# Antibody contacts on a bacterial plasmid stabilization protein

The antibody Fv covered a largely helical surface of its target, a bacterial plasmid stabilization protein, where exposed leucine and methionine side chains lay among many charged residues.

Target sequence: MEIFQTADFTKQLRKFPKDSLRLYMVQEKRFRENLRDPRLHMKKLQGLDGVYSFRVTRLYRVLFYFQSSDAVVFFAIGHRKDVYR

Starting Fv: VH: QVQLQQSGPRLVRPSQTLSLTCAISGDSVSSKYVDWSWIRQSPSRGLEWLGRTFYYNEWWEDYAVSVKSRITVNPDTSRNQFTLQLNSVTPEDTALYYCARAGGPGDSDFTVNFSYWGQGTLVTVSS VL: QSALTQPASVSGSPGQSITISCTGTSSEIEDLGYLNWYQQHPDKAPKVLLYQVTERPSGVSSRFSGSKSGNTASLTISGLQAEDQADYHCSSYDENTGPVFGGGTKLTVL

Predicted structure:
Amino acid sequence: MEIFQTADFTKQLRKFPKDSLRLYMVQEKRFRENLRDPRLHMKKLQGLDGVYSFRVTRLYRVLFYFQSSDAVVFFAIGHRKDVYR
Amino acid sequence: QVQLQQSGPRLVRPSQTLSLTCAISGDSVSSKYVDWSWIRQSPSRGLEWLGRTFYYNEWWEDYAVSVKSRITVNPDTSRNQFTLQLNSVTPEDTALYYCARAGGPGDSDFTVNFSYWGQGTLVTVSS
Amino acid sequence: QSALTQPASVSGSPGQSITISCTGTSSEIEDLGYLNWYQQHPDKAPKVLLYQVTERPSGVSSRFSGSKSGNTASLTISGLQAEDQADYHCSSYDENTGPVFGGGTKLTVL
């Protein structure tokens, strides 16, 4: 799976707590190797057409959409109570 | 095969800077999905993670709160190594220092799986 | 000392089973499987014994097993042997403080 990141996603990563950044890298590796890995806790979001999330920690989420069958775009990362806004 | 080889002085005077080097073979210091850590061990504190460096789009560093004001961990891509600098040492910094790698291809997916360790360097801080 | 609590020492006789506990906060153990066990013989670097609570690397005996209940992870060594005499460390990852180690447990084989 090819992963693209928006400019906003990259800005959010630079502000992310450094310990959580390392955990994001673990989850990015899992996603790249098998997006069906159950440790990702991937979900399709209600009310947002074609938008999915996966878990970084209990509290943090990545939002993404499919650009094609072989490519995704990560466009937001943040705390679960804030990231869906 | 990944191997970590440590070097550096074993005796450091109080108030000086402790400097250690960890040379890497069988891997690159800029490898994806790994981090390069320094961990020390003493009878009073056991194993204590000090800090790490890793590459993700740019170089990052992360340090334990207890040493954050005194520590620097730097990569050196040209020599394929990484270093520890711990400033203003006291006798409480006397310990066995290890470098370690966490993560990597074929390794665990978790950042605390320190699968490769250097040989250790016993550093004594005394006058 | 650390956020992970281990007994300072345990002992057992050859052939017995023993268990070493590692107790942390809910966030350190509960959801992410970020708990490892290391074996350390004298004058040697620690060696990964178990990772992800229960997983054994290639070459680690099936006599070593791991489990978790609530805030406590456990390392069980069955069929205790003289060469099992070593220090055992648990470690975890805290998203606020990074890698953490337990205080270590000295296992004596009597």

All structures and changes in binding were computed from predicted interfaces, not measured. Numbering is sequential along each chain, and residues without a chain label belong to the target. Each design was made from and compared with the template, the best design so far, which changed only where stated.

## The heavy-chain aromatics and nearby loops

The first design combined Y to A at heavy-chain position 33 with E to D at light-chain position 30. The tyrosine had hydrogen-bonded to E28 and R32 and lain against K29, while the glutamate grazed R58. The design ranked far lower. No reliable complex emerged, possibly because alanine could not span the tyrosine's contacts.

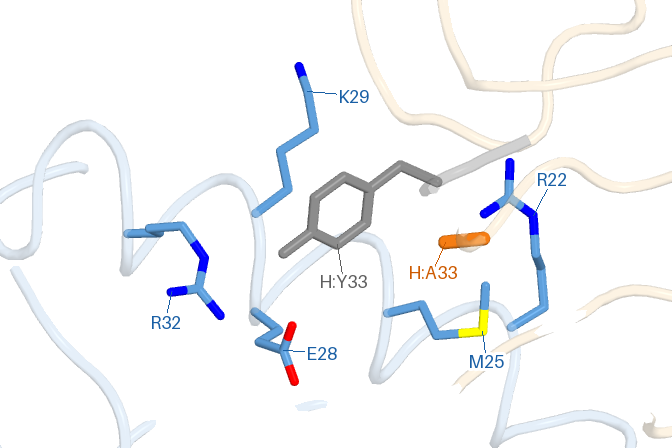
Heavy-chain Y to A at position 33 near E28, K29 and R32, with the old side chain gray, the new one orange and target residues blue. These views use one predicted model apiece and draw its polar contacts as dashes; the description keeps to bonds found in a majority of the models.

Next came Y to L at heavy-chain position 56 and W to S at heavy-chain position 60. The tyrosine had hydrogen-bonded to Q5 and E28, and the tryptophan had covered R14, K18 and L21. The pair came out far behind in the prediction. Its placement was uncertain, suggesting a need for one or both rings.

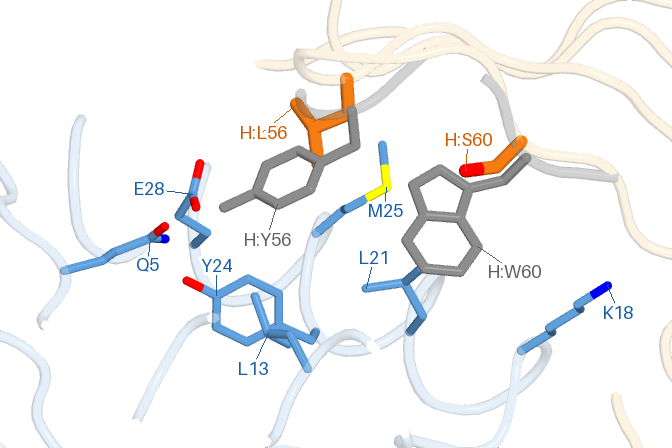
Heavy-chain Y to L at 56 and W to S at 60, overlaid on the template's pose near L21 and E28.

E to N at heavy-chain position 61 accompanied G to N at light-chain position 98. The glutamate had held K18 by a salt bridge and a backbone hydrogen bond, and the glycine backbone had bonded to D19. The modelled interaction became much weaker. Without a dependable structure, crowding at the glycine site was only a possible explanation.

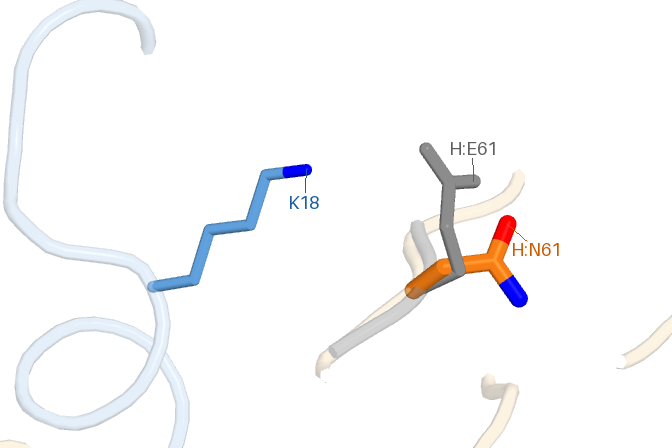
Heavy-chain E to N at 61, overlaid on the template's pose beside K18.

Y to T at heavy-chain position 56 and E to D at light-chain position 95 replaced a ring lying on Y24 and M25 and a hydrogen-bond partner of T57. This design ranked far lower. It could not be placed confidently, perhaps because the shorter side chains lacked reach.

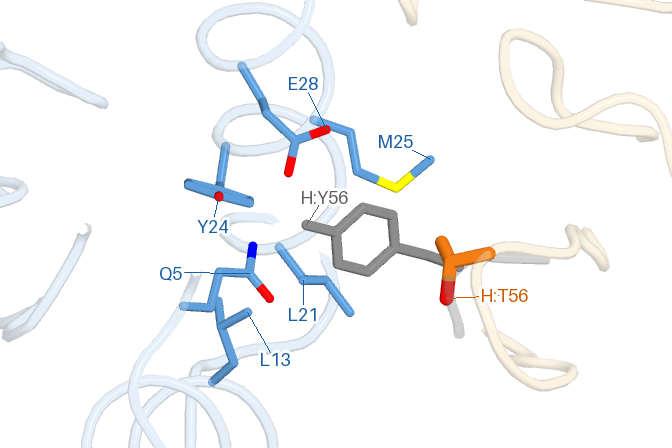
Heavy-chain Y to T at 56, overlaid on the template's pose near Y24, M25 and E28.

## Around L23 and V26

In the light chain, G to E at position 33 joined Y to F at position 34. The glycine had no steady contact, and the tyrosine rested on L23. The design came out ahead in the prediction and became the template. Phenylalanine kept the L23 contact and glutamate formed a salt bridge with R30, a plausible benefit, although neither substitution was tested alone.

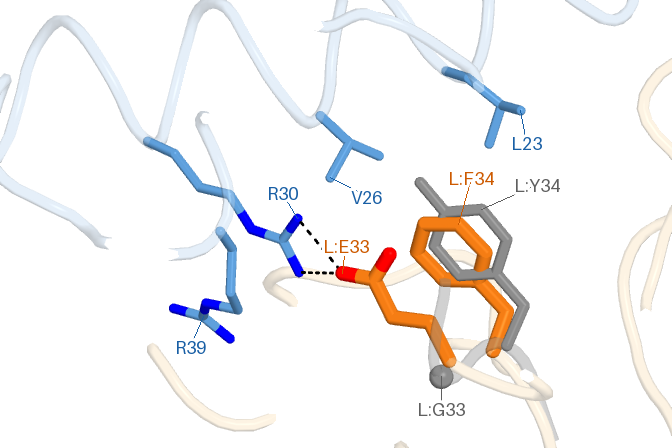
Light-chain G to E at 33 and Y to F at 34, near L23 and R30.

A to W at heavy-chain position 102 was paired with T to R at light-chain position 97. The alanine backbone had hydrogen-bonded to R22, and the threonine brushed D19. The pair was predicted to be very harmful. Arginine remained marginal, tryptophan lay against R22 and V26, and heavy-chain V112 shifted from R22 to V26. The added bulk may have displaced the loop.

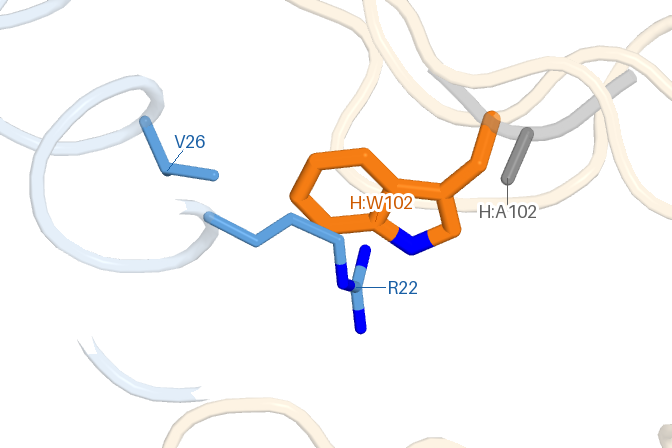
Heavy-chain A to W at 102, beside R22 and V26.

## The edge at R14 and K18

The heavy chain then received E to D at position 61, whose backbone bonded to K18, and G to Y at position 103, which skimmed R22. The design ranked far lower. No clear binding mode was found, and the ring may have been too large for the glycine site.

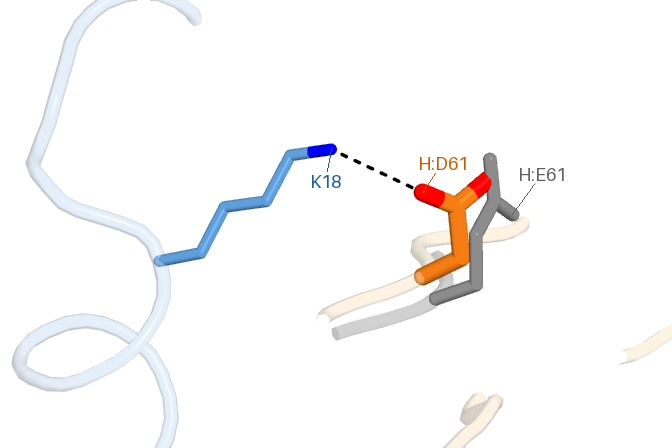
Heavy-chain E to D at 61, beside K18.

E to N at heavy-chain position 61 and G to N at light-chain position 98 recurred on this template, where their backbones bonded to K18 and D19, respectively. The modelled interaction weakened sharply. The complex was again unresolved, hinting that these substitutions disturbed loop shape.

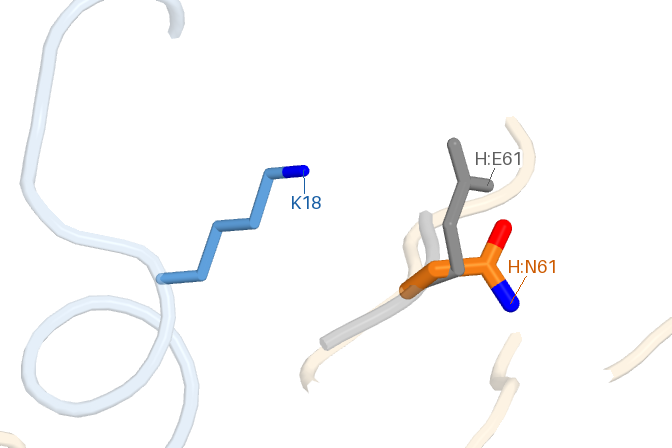
Heavy-chain E to N at 61, superimposed on the template's pose near K18.

Another heavy-chain design carried Y to N at position 56 and E to Y at position 58. The tyrosine had contacted Q5, L13, Y24, M25 and E28, and the glutamate had paired with R14. It fell far behind in the prediction. Its geometry was unreliable, but lost aromatic packing and lost charge were both plausible costs.

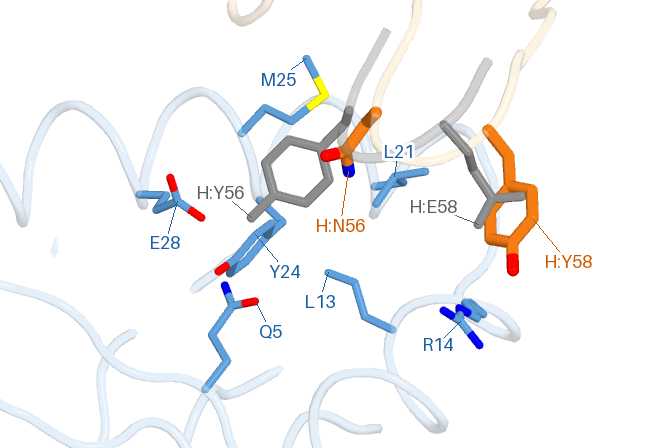
Heavy-chain Y to N at 56 and E to Y at 58, near R14, Y24 and E28.

## The central stretch from D19 to R32

Y to F was made at both heavy-chain position 33 and light-chain position 93. The former had hydrogen-bonded to E28 and R32, the latter to the D19 backbone. The design ranked far lower. It had no trustworthy pose, and since only two hydroxyls were removed, at least one probably mattered.

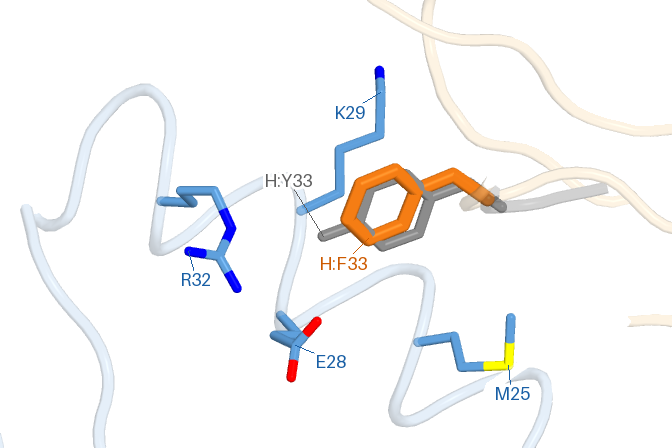
Heavy-chain Y to F at 33, near E28 and R32.

In the light chain, S to D at position 27 accompanied Y to K at position 93. The serine had grazed R58, and the tyrosine had lain across D19, R22 and L23. The modelled interaction grew weaker. Aspartate formed a salt bridge with R58 and lysine another with D19, but light-chain E95 and light-chain G98 lost hydrogen bonds. The new charge pairs apparently did not offset the disruption.

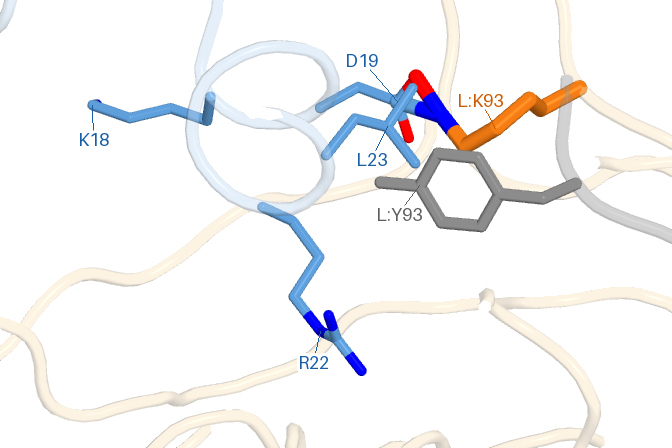
Light-chain Y to K at 93, near D19, R22 and L23.

D to Q at heavy-chain position 35 and Y to I at heavy-chain position 55 replaced a salt-bridge partner of R22 and a faint contact with M25. Together they were predicted to be very harmful. No convincing complex formed, possibly because R22 lost its countercharge.

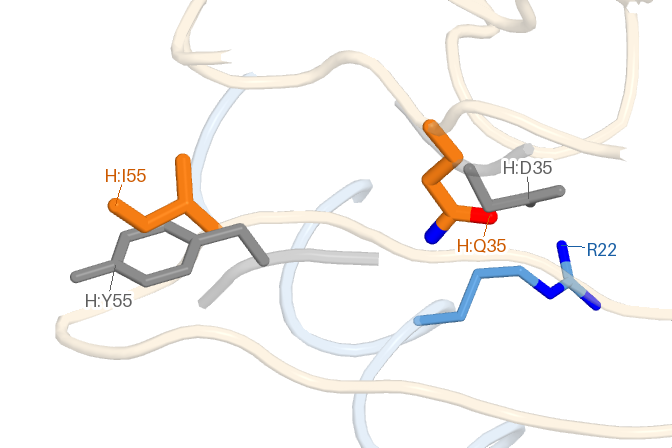
Heavy-chain D to Q at 35 and Y to I at 55, with R22.

D to L at heavy-chain position 35 came with R to K at heavy-chain position 52. The aspartate had paired with R22 and the arginine with D19. This design ranked lower. Lysine kept the D19 bridge, whereas leucine touched R22 without balancing its charge, a likely cost alongside hydrogen bonds lost elsewhere.

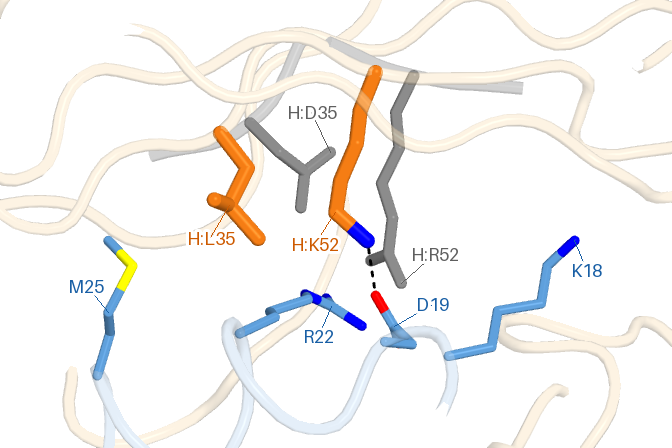
Heavy-chain D to L at 35 and R to K at 52, near D19 and R22.

Y to I at heavy-chain position 33 and W to Q at heavy-chain position 60 exchanged the rings resting on M25 and K29 and on R14, K18 and L21. The design came out far behind in the prediction. Its docking was uncertain, consistent with a need for aromatic surface at one or both sites.

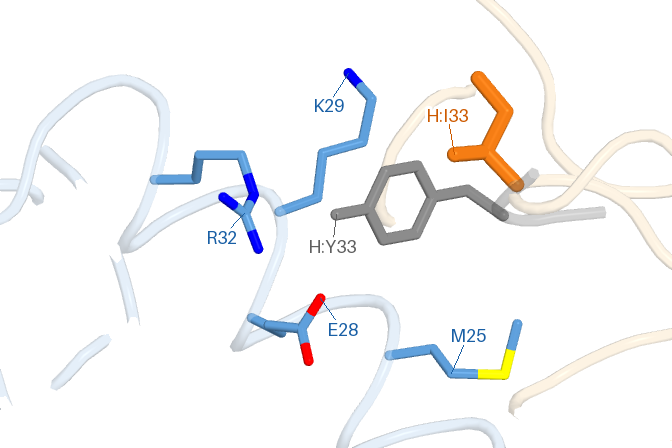
Heavy-chain Y to I at 33, overlaid on the template's pose near M25 and K29.

The light chain next took Y to W at position 93 and T to I at position 97, which had respectively hydrogen-bonded to and brushed D19. The modelled interaction became much weaker. No settled arrangement was predicted, and tryptophan may have been too bulky here.

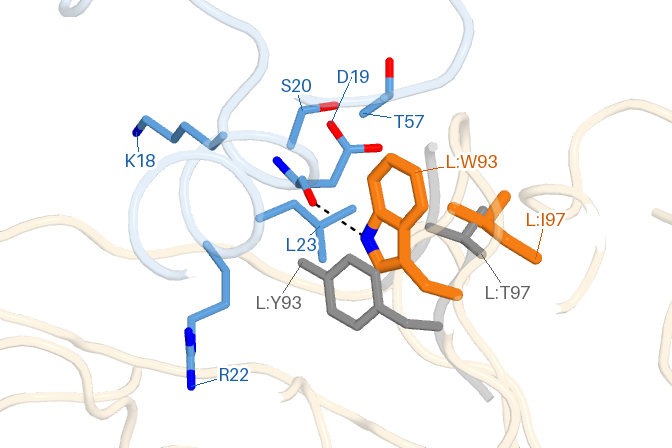
Light-chain Y to W at 93 and T to I at 97, near D19 and L23.

W to Y at heavy-chain position 60 was combined with Y to H at light-chain position 93. The old rings had covered R14, K18 and L21, and D19, R22 and L23, respectively. The design ranked higher and became the template. Tyrosine retained K18 and L21, while histidine hydrogen-bonded to D19 and touched L23. Smaller polar rings may have fitted better, although other contacts with K18 and T57 disappeared.

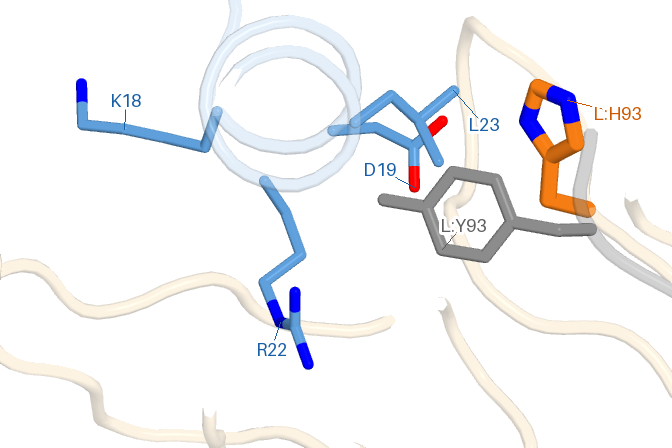
Light-chain Y to H at 93, near D19 and L23.

F to Y at light-chain position 34, a reversion beside L23, joined D to A at light-chain position 94, which scarcely reached D19. The pair was predicted to be helpful and was carried forward. Both positions kept their contacts, and the light-chain N96 backbone gained a hydrogen bond to D19, which lost its bonds to heavy-chain R52 and light-chain H93. Removing an acid near D19 may have eased repulsion, but the contacts gave no clear explanation.

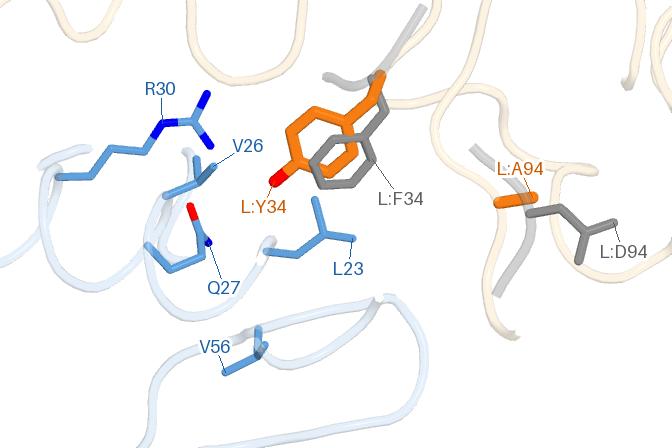
Light-chain F to Y at 34 and D to A at 94, with L23, V26 and Q27.

R to P at heavy-chain position 52 accompanied D to G at light-chain position 31. The arginine had lain against the like-charged R22, and the aspartate had paired with R55. The design ranked far lower. Proline still touched R22, which gained a salt bridge to heavy-chain D62 but lost its backbone bonds with CDR-H3. That rearrangement or the vanished R55 bridge could have been responsible.

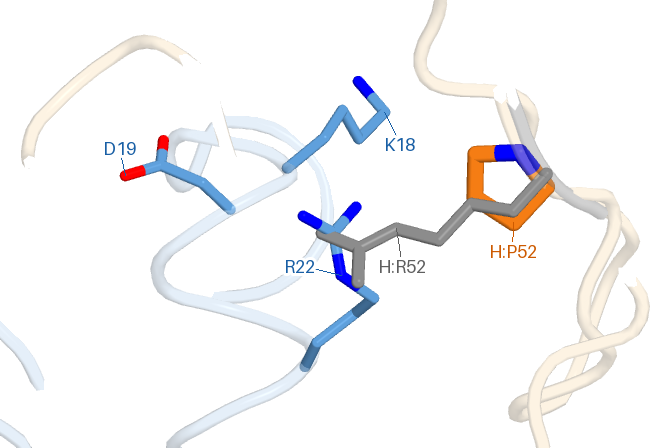
Heavy-chain R to P at 52, near D19 and R22.

## The interface as a whole

The best design ranked far above the start and had a confidently predicted interface. It retained W to Y at heavy-chain position 60 and, in the light chain, G to E at position 33, Y to H at position 93 and D to A at position 94.

Its sequence: VH: QVQLQQSGPRLVRPSQTLSLTCAISGDSVSSKYVDWSWIRQSPSRGLEWLGRTFYYNEWYEDYAVSVKSRITVNPDTSRNQFTLQLNSVTPEDTALYYCARAGGPGDSDFTVNFSYWGQGTLVTVSS VL: QSALTQPASVSGSPGQSITISCTGTSSEIEDLEYLNWYQQHPDKAPKVLLYQVTERPSGVSSRFSGSKSGNTASLTISGLQAEDQADYHCSSHAENTGPVFGGGTKLTVL

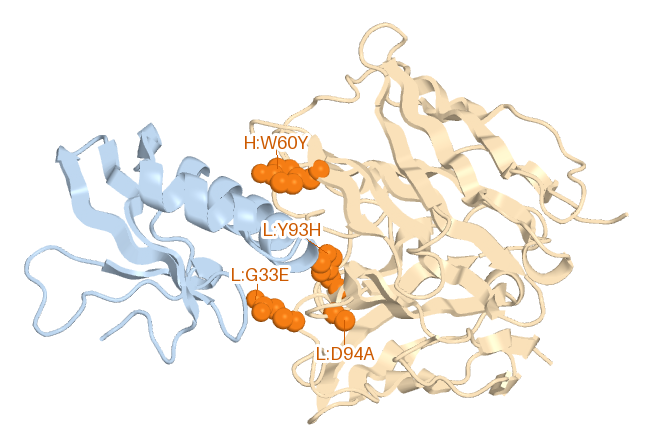
The whole final complex, with the target pale blue, the binder pale orange and side chains differing from the start as orange spheres.

Because substitutions came in pairs, preferences at single positions remained inferences. In the heavy chain, the predictions favored tyrosines at positions 33 and 56, which combined packing on M25 with hydrogen bonds to E28, an aromatic ring at 60 over K18 and L21, and acids at 35 and 58 facing R22 and R14. In the light chain, they favored a ring at 34 against L23, a compact polar ring at 93 and an acid at 31 facing R55. Glutamate at light-chain position 33 accompanied a gain, although its R30 bridge was absent from the final model.

The predictions disfavored stripping the heavy-chain rings, neutralizing heavy-chain D35, placing proline at heavy-chain position 52, and enlarging the small residues at heavy-chain positions 102 and 103 or light-chain position 98. New salt bridges did not ensure a higher rank when the fit around D19 and R22 was disturbed.